# Swapping side chains on a nanobody against a dehydrogenase domain

A phenylalanine on one of the target's helices offers an aromatic face to the binder, with a glutamate and an arginine close by. The target is the NADP-binding domain of a 6-phosphogluconate dehydrogenase-type protein from Pseudomonadota, and the binder is a nanobody.

Target: MERIGFIGLGSQGGPMAERIAVAGYPLMLWARRADALAPFLEKGATAAPDIATLGAACDHVGICVVDDAGVAEIVDQLLPAMRPGSRIVIHSTILPDHCVALAERCAERGIAFLDAPVSGGGPAAAAGTLILMCGGAVDVFEAARPVLESFGGLIVRMGDVGAGQRAKIVNNALMAANMGLAHAAMEAGRALDLDGAALRDLIKASSGRSFGFEVYARLPTPGAFAHGAPLLRKDLGLLMASLPDDAGAEALSRAAMPFLSVACGD

Starting nanobody: QVQLVESGGGLVQPGGSLRLSCVDSRSVVGPIEHNWYRQAPGKERELVAALLDELGDIYADSVKGRFTISRDNAKNTVYLQMRDLKPEDTAVYYCNLRIYRDDIPDPWGQGTQVTVSS

Every structure and binding effect here is computed rather than measured. Numbering is sequential along each chain and follows no antibody scheme. Each variant changes only the nanobody and is compared with the reference, the best design so far.

## Y to D at position 59, R to L at 98, Y to D at 100, D to N at 102

Q: What is the predicted binding consequence?

A: Greatly reduced binding, with no reliable docking. In the reference, CDR3 residues R98 and D102 form salt bridges with target E214 and R209, while Y100 covers target F211. Losing both charges and the ring together plausibly unseats the loop.

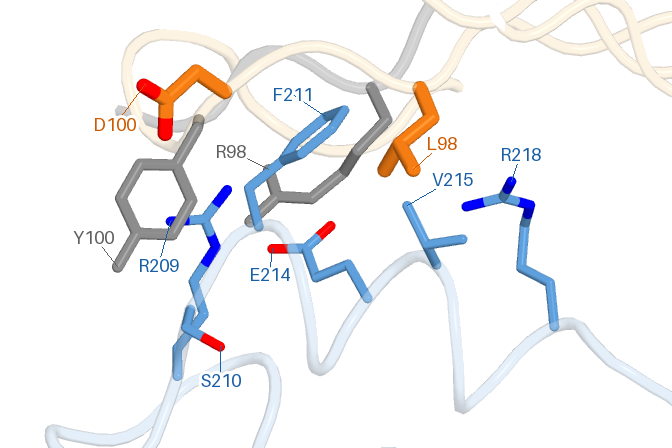
R to L at 98 and Y to D at 100 near target F211 and E214, with old side chains gray, new ones orange and target residues blue. Only one of the repeated predictions is pictured each time, with dashes for its possible hydrogen bonds; the text follows the consensus of the predictions, so the two can differ.

## V to I at position 28, P to V at 31, L to W at 55, I to D at 58

Q: Is the predicted effect on affinity positive, negative or null?

A: Strongly negative, and the variant's placement is uncertain. The swaps disturb P31 against target F211, L55 against target F225 and L232, and I58 against target L219. Aspartate may suit that last, greasy neighbor poorly.

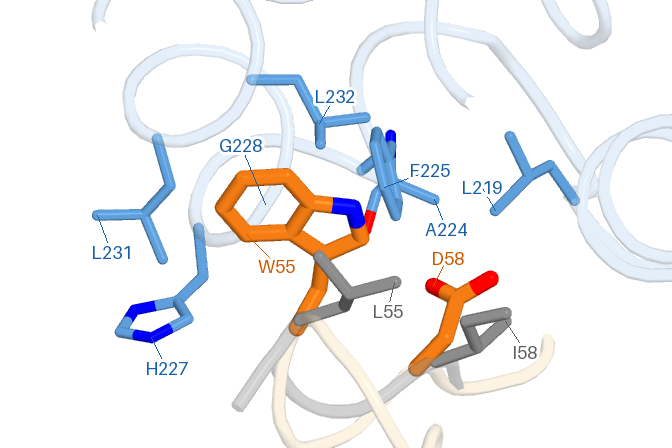
L to W at 55 and I to D at 58, overlaid on the reference pose near target L219 and F225.

## P to L at position 31, I to D at 58, Y to F at 100, D to L at 102

Q: Beneficial, detrimental or neutral in the model?

A: Highly detrimental, with no dependable pose. Aspartate again replaces I58, D102 loses its charge, and both P31 and Y100 change beside target F211. Blame cannot be assigned.

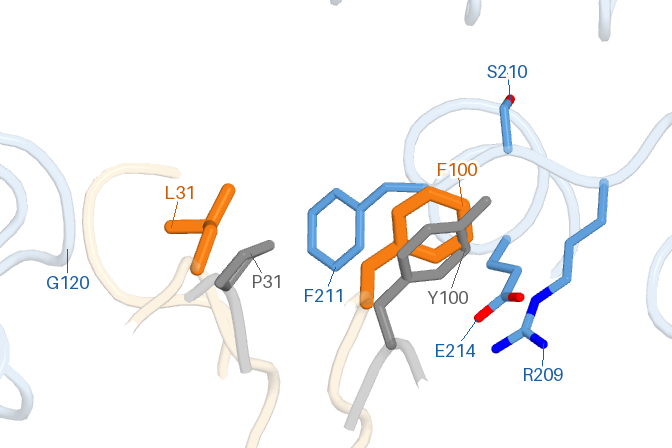
Y to F at 100 and P to L at 31 around target F211.

## D to Q at position 53, R to I at 98, D to N at 102

Q: Is the binder expected to hold on any differently?

A: Yes, it loses hold, and its position is unclear. D53 in CDR2 gives up its fit against target G121 and P123, but losing both CDR3 salt bridges seems the likelier cost.

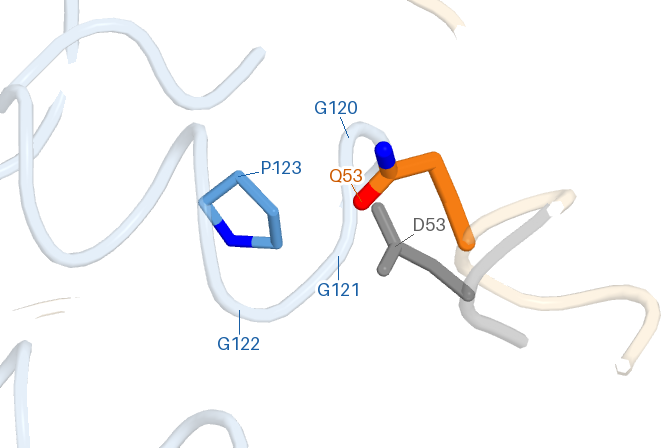
D to Q at 53 beside target G121 and P123.

## L to F at position 55, D to S at 57, I to Y at 58

Q: Verdict on predicted binding?

A: Neutral. F55 keeps leucine's contacts, reaches target M175 and hydrogen-bonds to the backbone of target H227. Y58 spreads from target L219 onto R218 and A224, while S57 stays peripheral. Binder N73 loses a hydrogen bond to target G122. The rings apparently fit without net gain, and the starting design remains the reference.

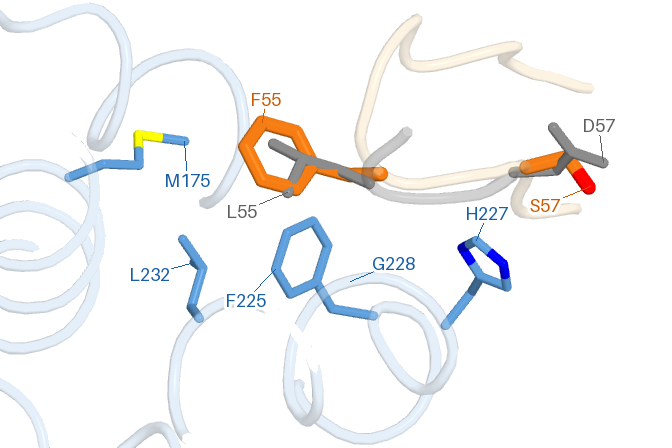
L to F at 55 and D to S at 57 near target M175 and F225.

## V to Q at position 29, H to D at 34, I to V at 58, D to I at 102

Q: How does predicted binding respond?

A: It falls sharply, and no convincing complex emerges. V29, H34 and I58 normally rest against target T129, P123 and L219. Making the first two more polar, shortening the third and removing D102's charge could each contribute.

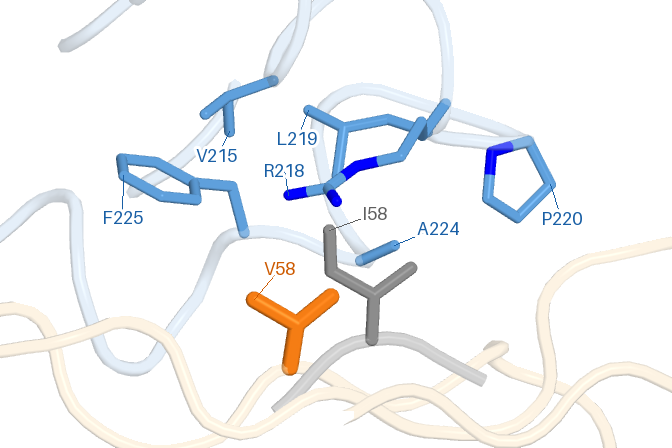
I to V at 58 beside target R218 and L219.

## E to M at position 33, L to W at 55, R to K at 98

Q: Is the computed affinity effect positive, negative or null?

A: Strongly positive, and this becomes the reference. M33 in CDR1 gives up a salt bridge with target R218 but lies along F211, E214, V215 and R218. A flexible, uncharged chain plausibly suits that helix face better than an acid so near E214.

W55 loses leucine's backbone hydrogen bond to target G228, keeps F225 and L232, and reaches N172, M175, F211 and L231, suggesting a better-filled pocket. K98 preserves the bridge to target E214. The credit is shared, especially as W55 also appears in an earlier losing variant.

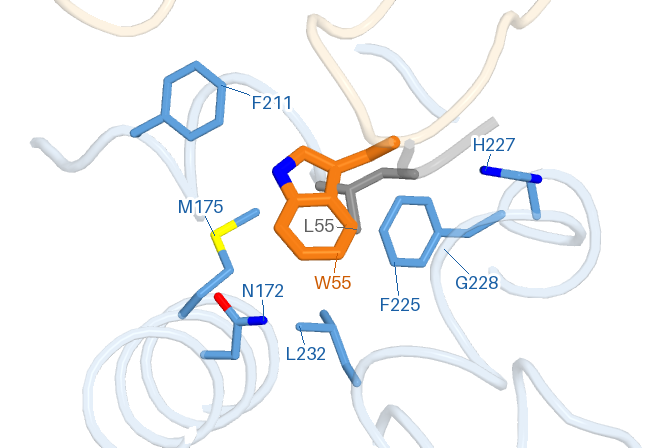
L to W at 55 among target N172, M175, F211, F225 and L232.

## S to N at position 27, V to I at 29, D to S at 53, Y to F at 100

Q: Which label fits the prediction: beneficial, detrimental or neutral?

A: Beneficial, and all four swaps carry forward into the new reference. I29 meets the same target residues as valine (T129, I131 and G153), perhaps more snugly. S53 stays against target F211, and N27 remains marginal. F100 drops tyrosine's hydrogen bond to the backbone of target S210 but lies against F211 and E214, so the hydroxyl seems dispensable. Binder H34 regains contact with target P123.

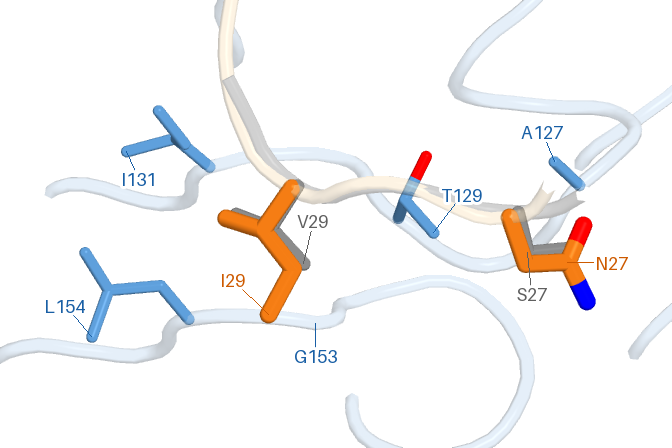
V to I at 29 and S to N at 27 near target T129 and I131.

## N to K at position 27, G to E at 30, E to T at 54, D to L at 102

Q: Does the modelled grip change?

A: Yes, it weakens greatly, and the nanobody docks differently. T54 trades glutamate's hydrogen bonds with target S119 and G120 for one to the backbone of P49. L102 leaves target R209 for M1 and R3. The lost polar contacts may have fixed the original orientation.

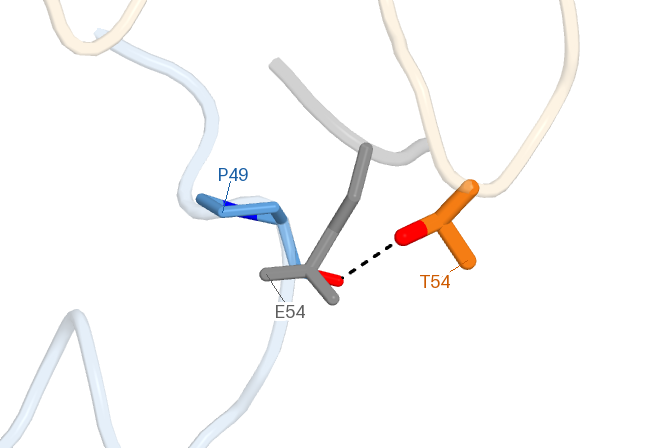
E to T at 54 near target P49, with the two binders superimposed.

## N to E at position 27, I to Y at 29, M to L at 33, G to S at 56

Q: Verdict from the prediction?

A: Very detrimental. L33 keeps methionine's partners, Y29 adds target L154, and S56 hydrogen-bonds to the backbone of target A224. However, binder S53, E54 and W55 lose target F211, S119 and N172, respectively. CDR2 may be shifting, though the contacts do not fully explain so large a drop.

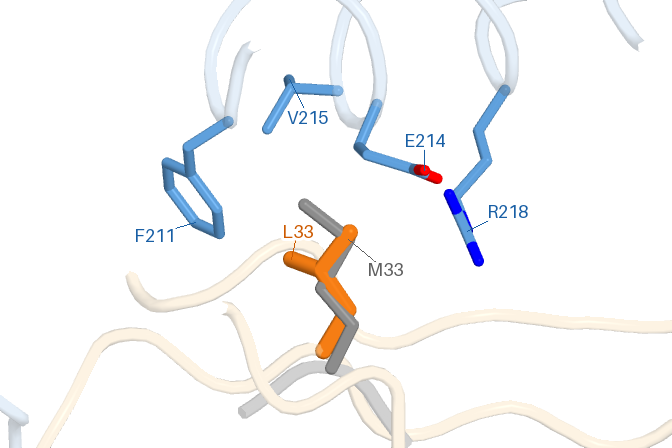
M to L at 33 against target F211, E214, V215 and R218.

## G to T at position 30, M to L at 33, A to Q at 50, E to D at 54

Q: What happens to computed binding?

A: It is much reduced, with no trustworthy pose. The shorter D54 may not reach target S119 and G120, and Q50 could crowd target R218. Leucine again displaces M33, though never alone.

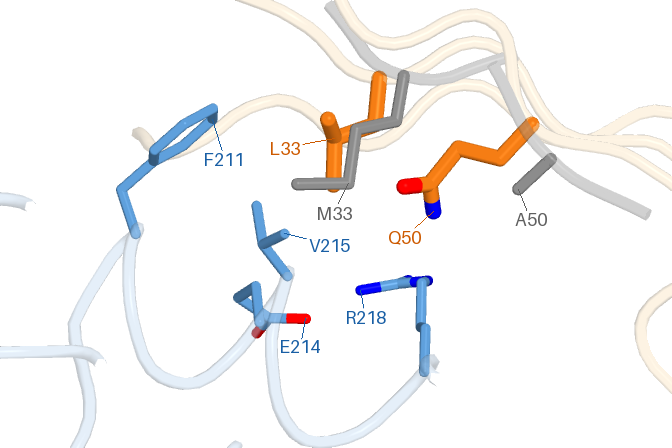
M to L at 33 and A to Q at 50 near target V215 and R218.

## W to E at position 55, I to F at 58, D to E at 102

Q: Positive, negative or null for predicted affinity?

A: Strongly negative, and the docking is unresolved. Glutamate replaces the ring lying among target M175, F211, F225 and L232, where burying a charge is probably costly. The other swaps alter partners of target R218 and R209.

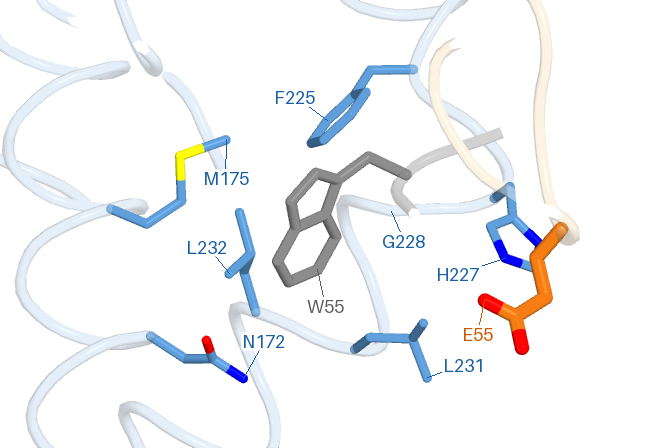
W to E at 55, overlaid on the reference pose near target M175 and F225.

## V to T at position 28, S to H at 53, W to A at 55, F to T at 100

Q: Is this predicted to be beneficial, detrimental or neutral?

A: Severely detrimental, without a credible pose. Both W55 and F100 lose their rings, presumably leaving target F211 and the neighboring pocket poorly covered. H53 also adds bulk where serine touches F211.

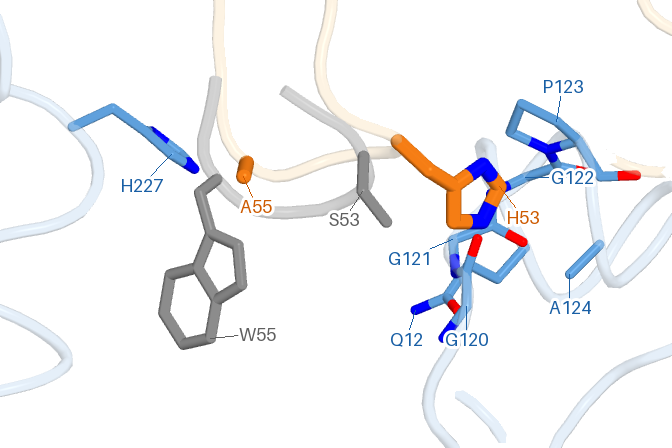
W to A at 55 and S to H at 53, overlaid on the reference pose near target G121 and H227.

## G to L at position 30, A to Q at 50, F to A at 100

Q: Should the binder hold on differently, according to the model?

A: Yes, it loses much of its hold and cannot be placed reliably. Alanine is probably too small to replace F100 against target F211 and E214. Replacing G30 may also restrict the CDR1 backbone.

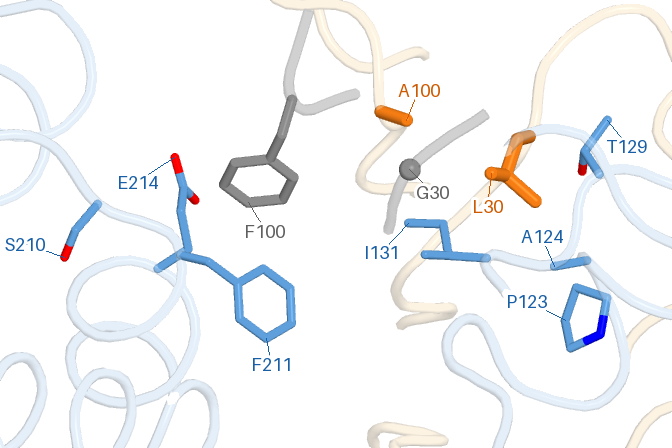
F to A at 100 and G to L at 30 near target F211 and T129.

## V to I at position 28, I to P at 29, S to G at 53, F to N at 100

Q: Verdict on computed binding?

A: Detrimental. P29 keeps target G153 but loses T129 and I131, and N100 keeps target F211 but loses E214. Binder G53 and W55 both come away from F211. A new backbone hydrogen bond from binder G30 to target T129 apparently cannot offset the thinner packing.

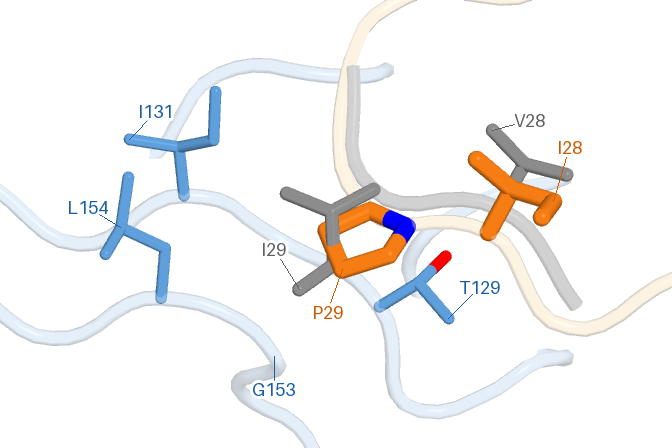
I to P at 29 and V to I at 28 near target T129, I131 and G153.

## N to S at position 27, M to E at 33, K to E at 98

Q: What consequence is expected for binding?

A: A large reduction. E33 restores the salt bridge to target R218 but loses contact with E214 and V215. E98 pairs with target K204 yet sits close to the like-charged E214. Repulsion there, with binder S53 and W55 leaving target F211, plausibly outweighs the new bridges.

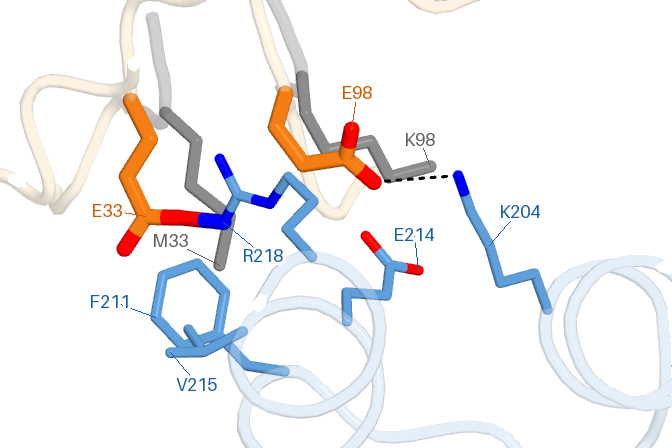
M to E at 33 and K to E at 98 near target K204, E214 and R218.

## N to K at position 27, V to D at 28, N to S at 35, G to A at 56

Q: Is the modelled affinity effect positive, negative or null?

A: Strongly negative, with placement in doubt. N35 hydrogen-bonds to target R218, which serine may not reach. The other positions only graze the target, so contacts explain little.

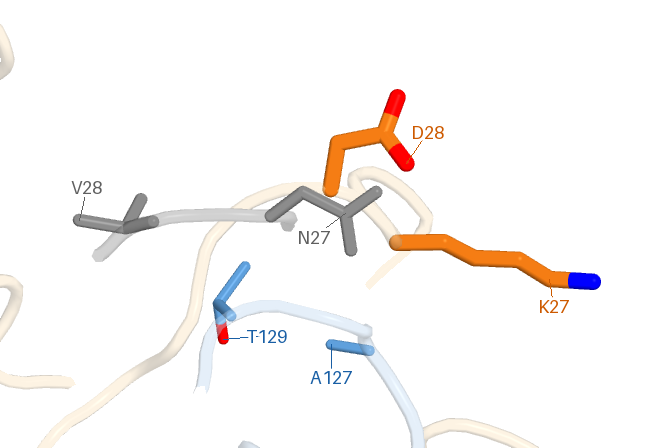
N to K at 27 and V to D at 28, overlaid on the reference pose near target A127 and T129.

## What this target wants from a binder

The best design carries N27, I29, M33, S53, W55, K98 and F100. It is predicted to bind far better than the start, with a confidently modelled interface.

Final nanobody: QVQLVESGGGLVQPGGSLRLSCVDSRNVIGPIMHNWYRQAPGKERELVAALLSEWGDIYADSVKGRFTISRDNAKNTVYLQMRDLKPEDTAVYYCNLKIFRDDIPDPWGQGTQVTVSS

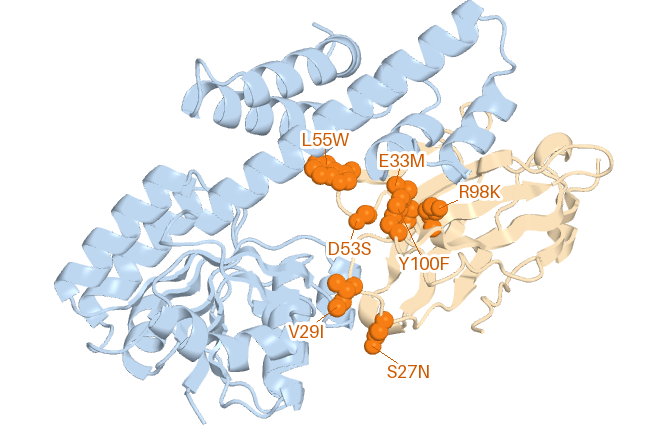
The final complex, with the target pale blue, the binder pale orange and side chains differing from the start as orange spheres.

Because swaps always come in groups, preferences at single positions are inferences. The predictions favor nonpolar cover around target F211: methionine at binder position 33 along the helix, tryptophan at 55 toward M175, F225 and L232, and an aromatic ring at 100. A branched hydrophobic residue at 29 suits target T129 and I131.

Around that core, they favor a positive charge at binder position 98 for target E214, aspartate at 102 for R209, glutamate at 54 for S119 and G120, and asparagine at 35 for R218. They argue against acids at 33, 55, 58 or 98, small side chains at 55 or 100, and adding polar contacts at the expense of packing around target F211.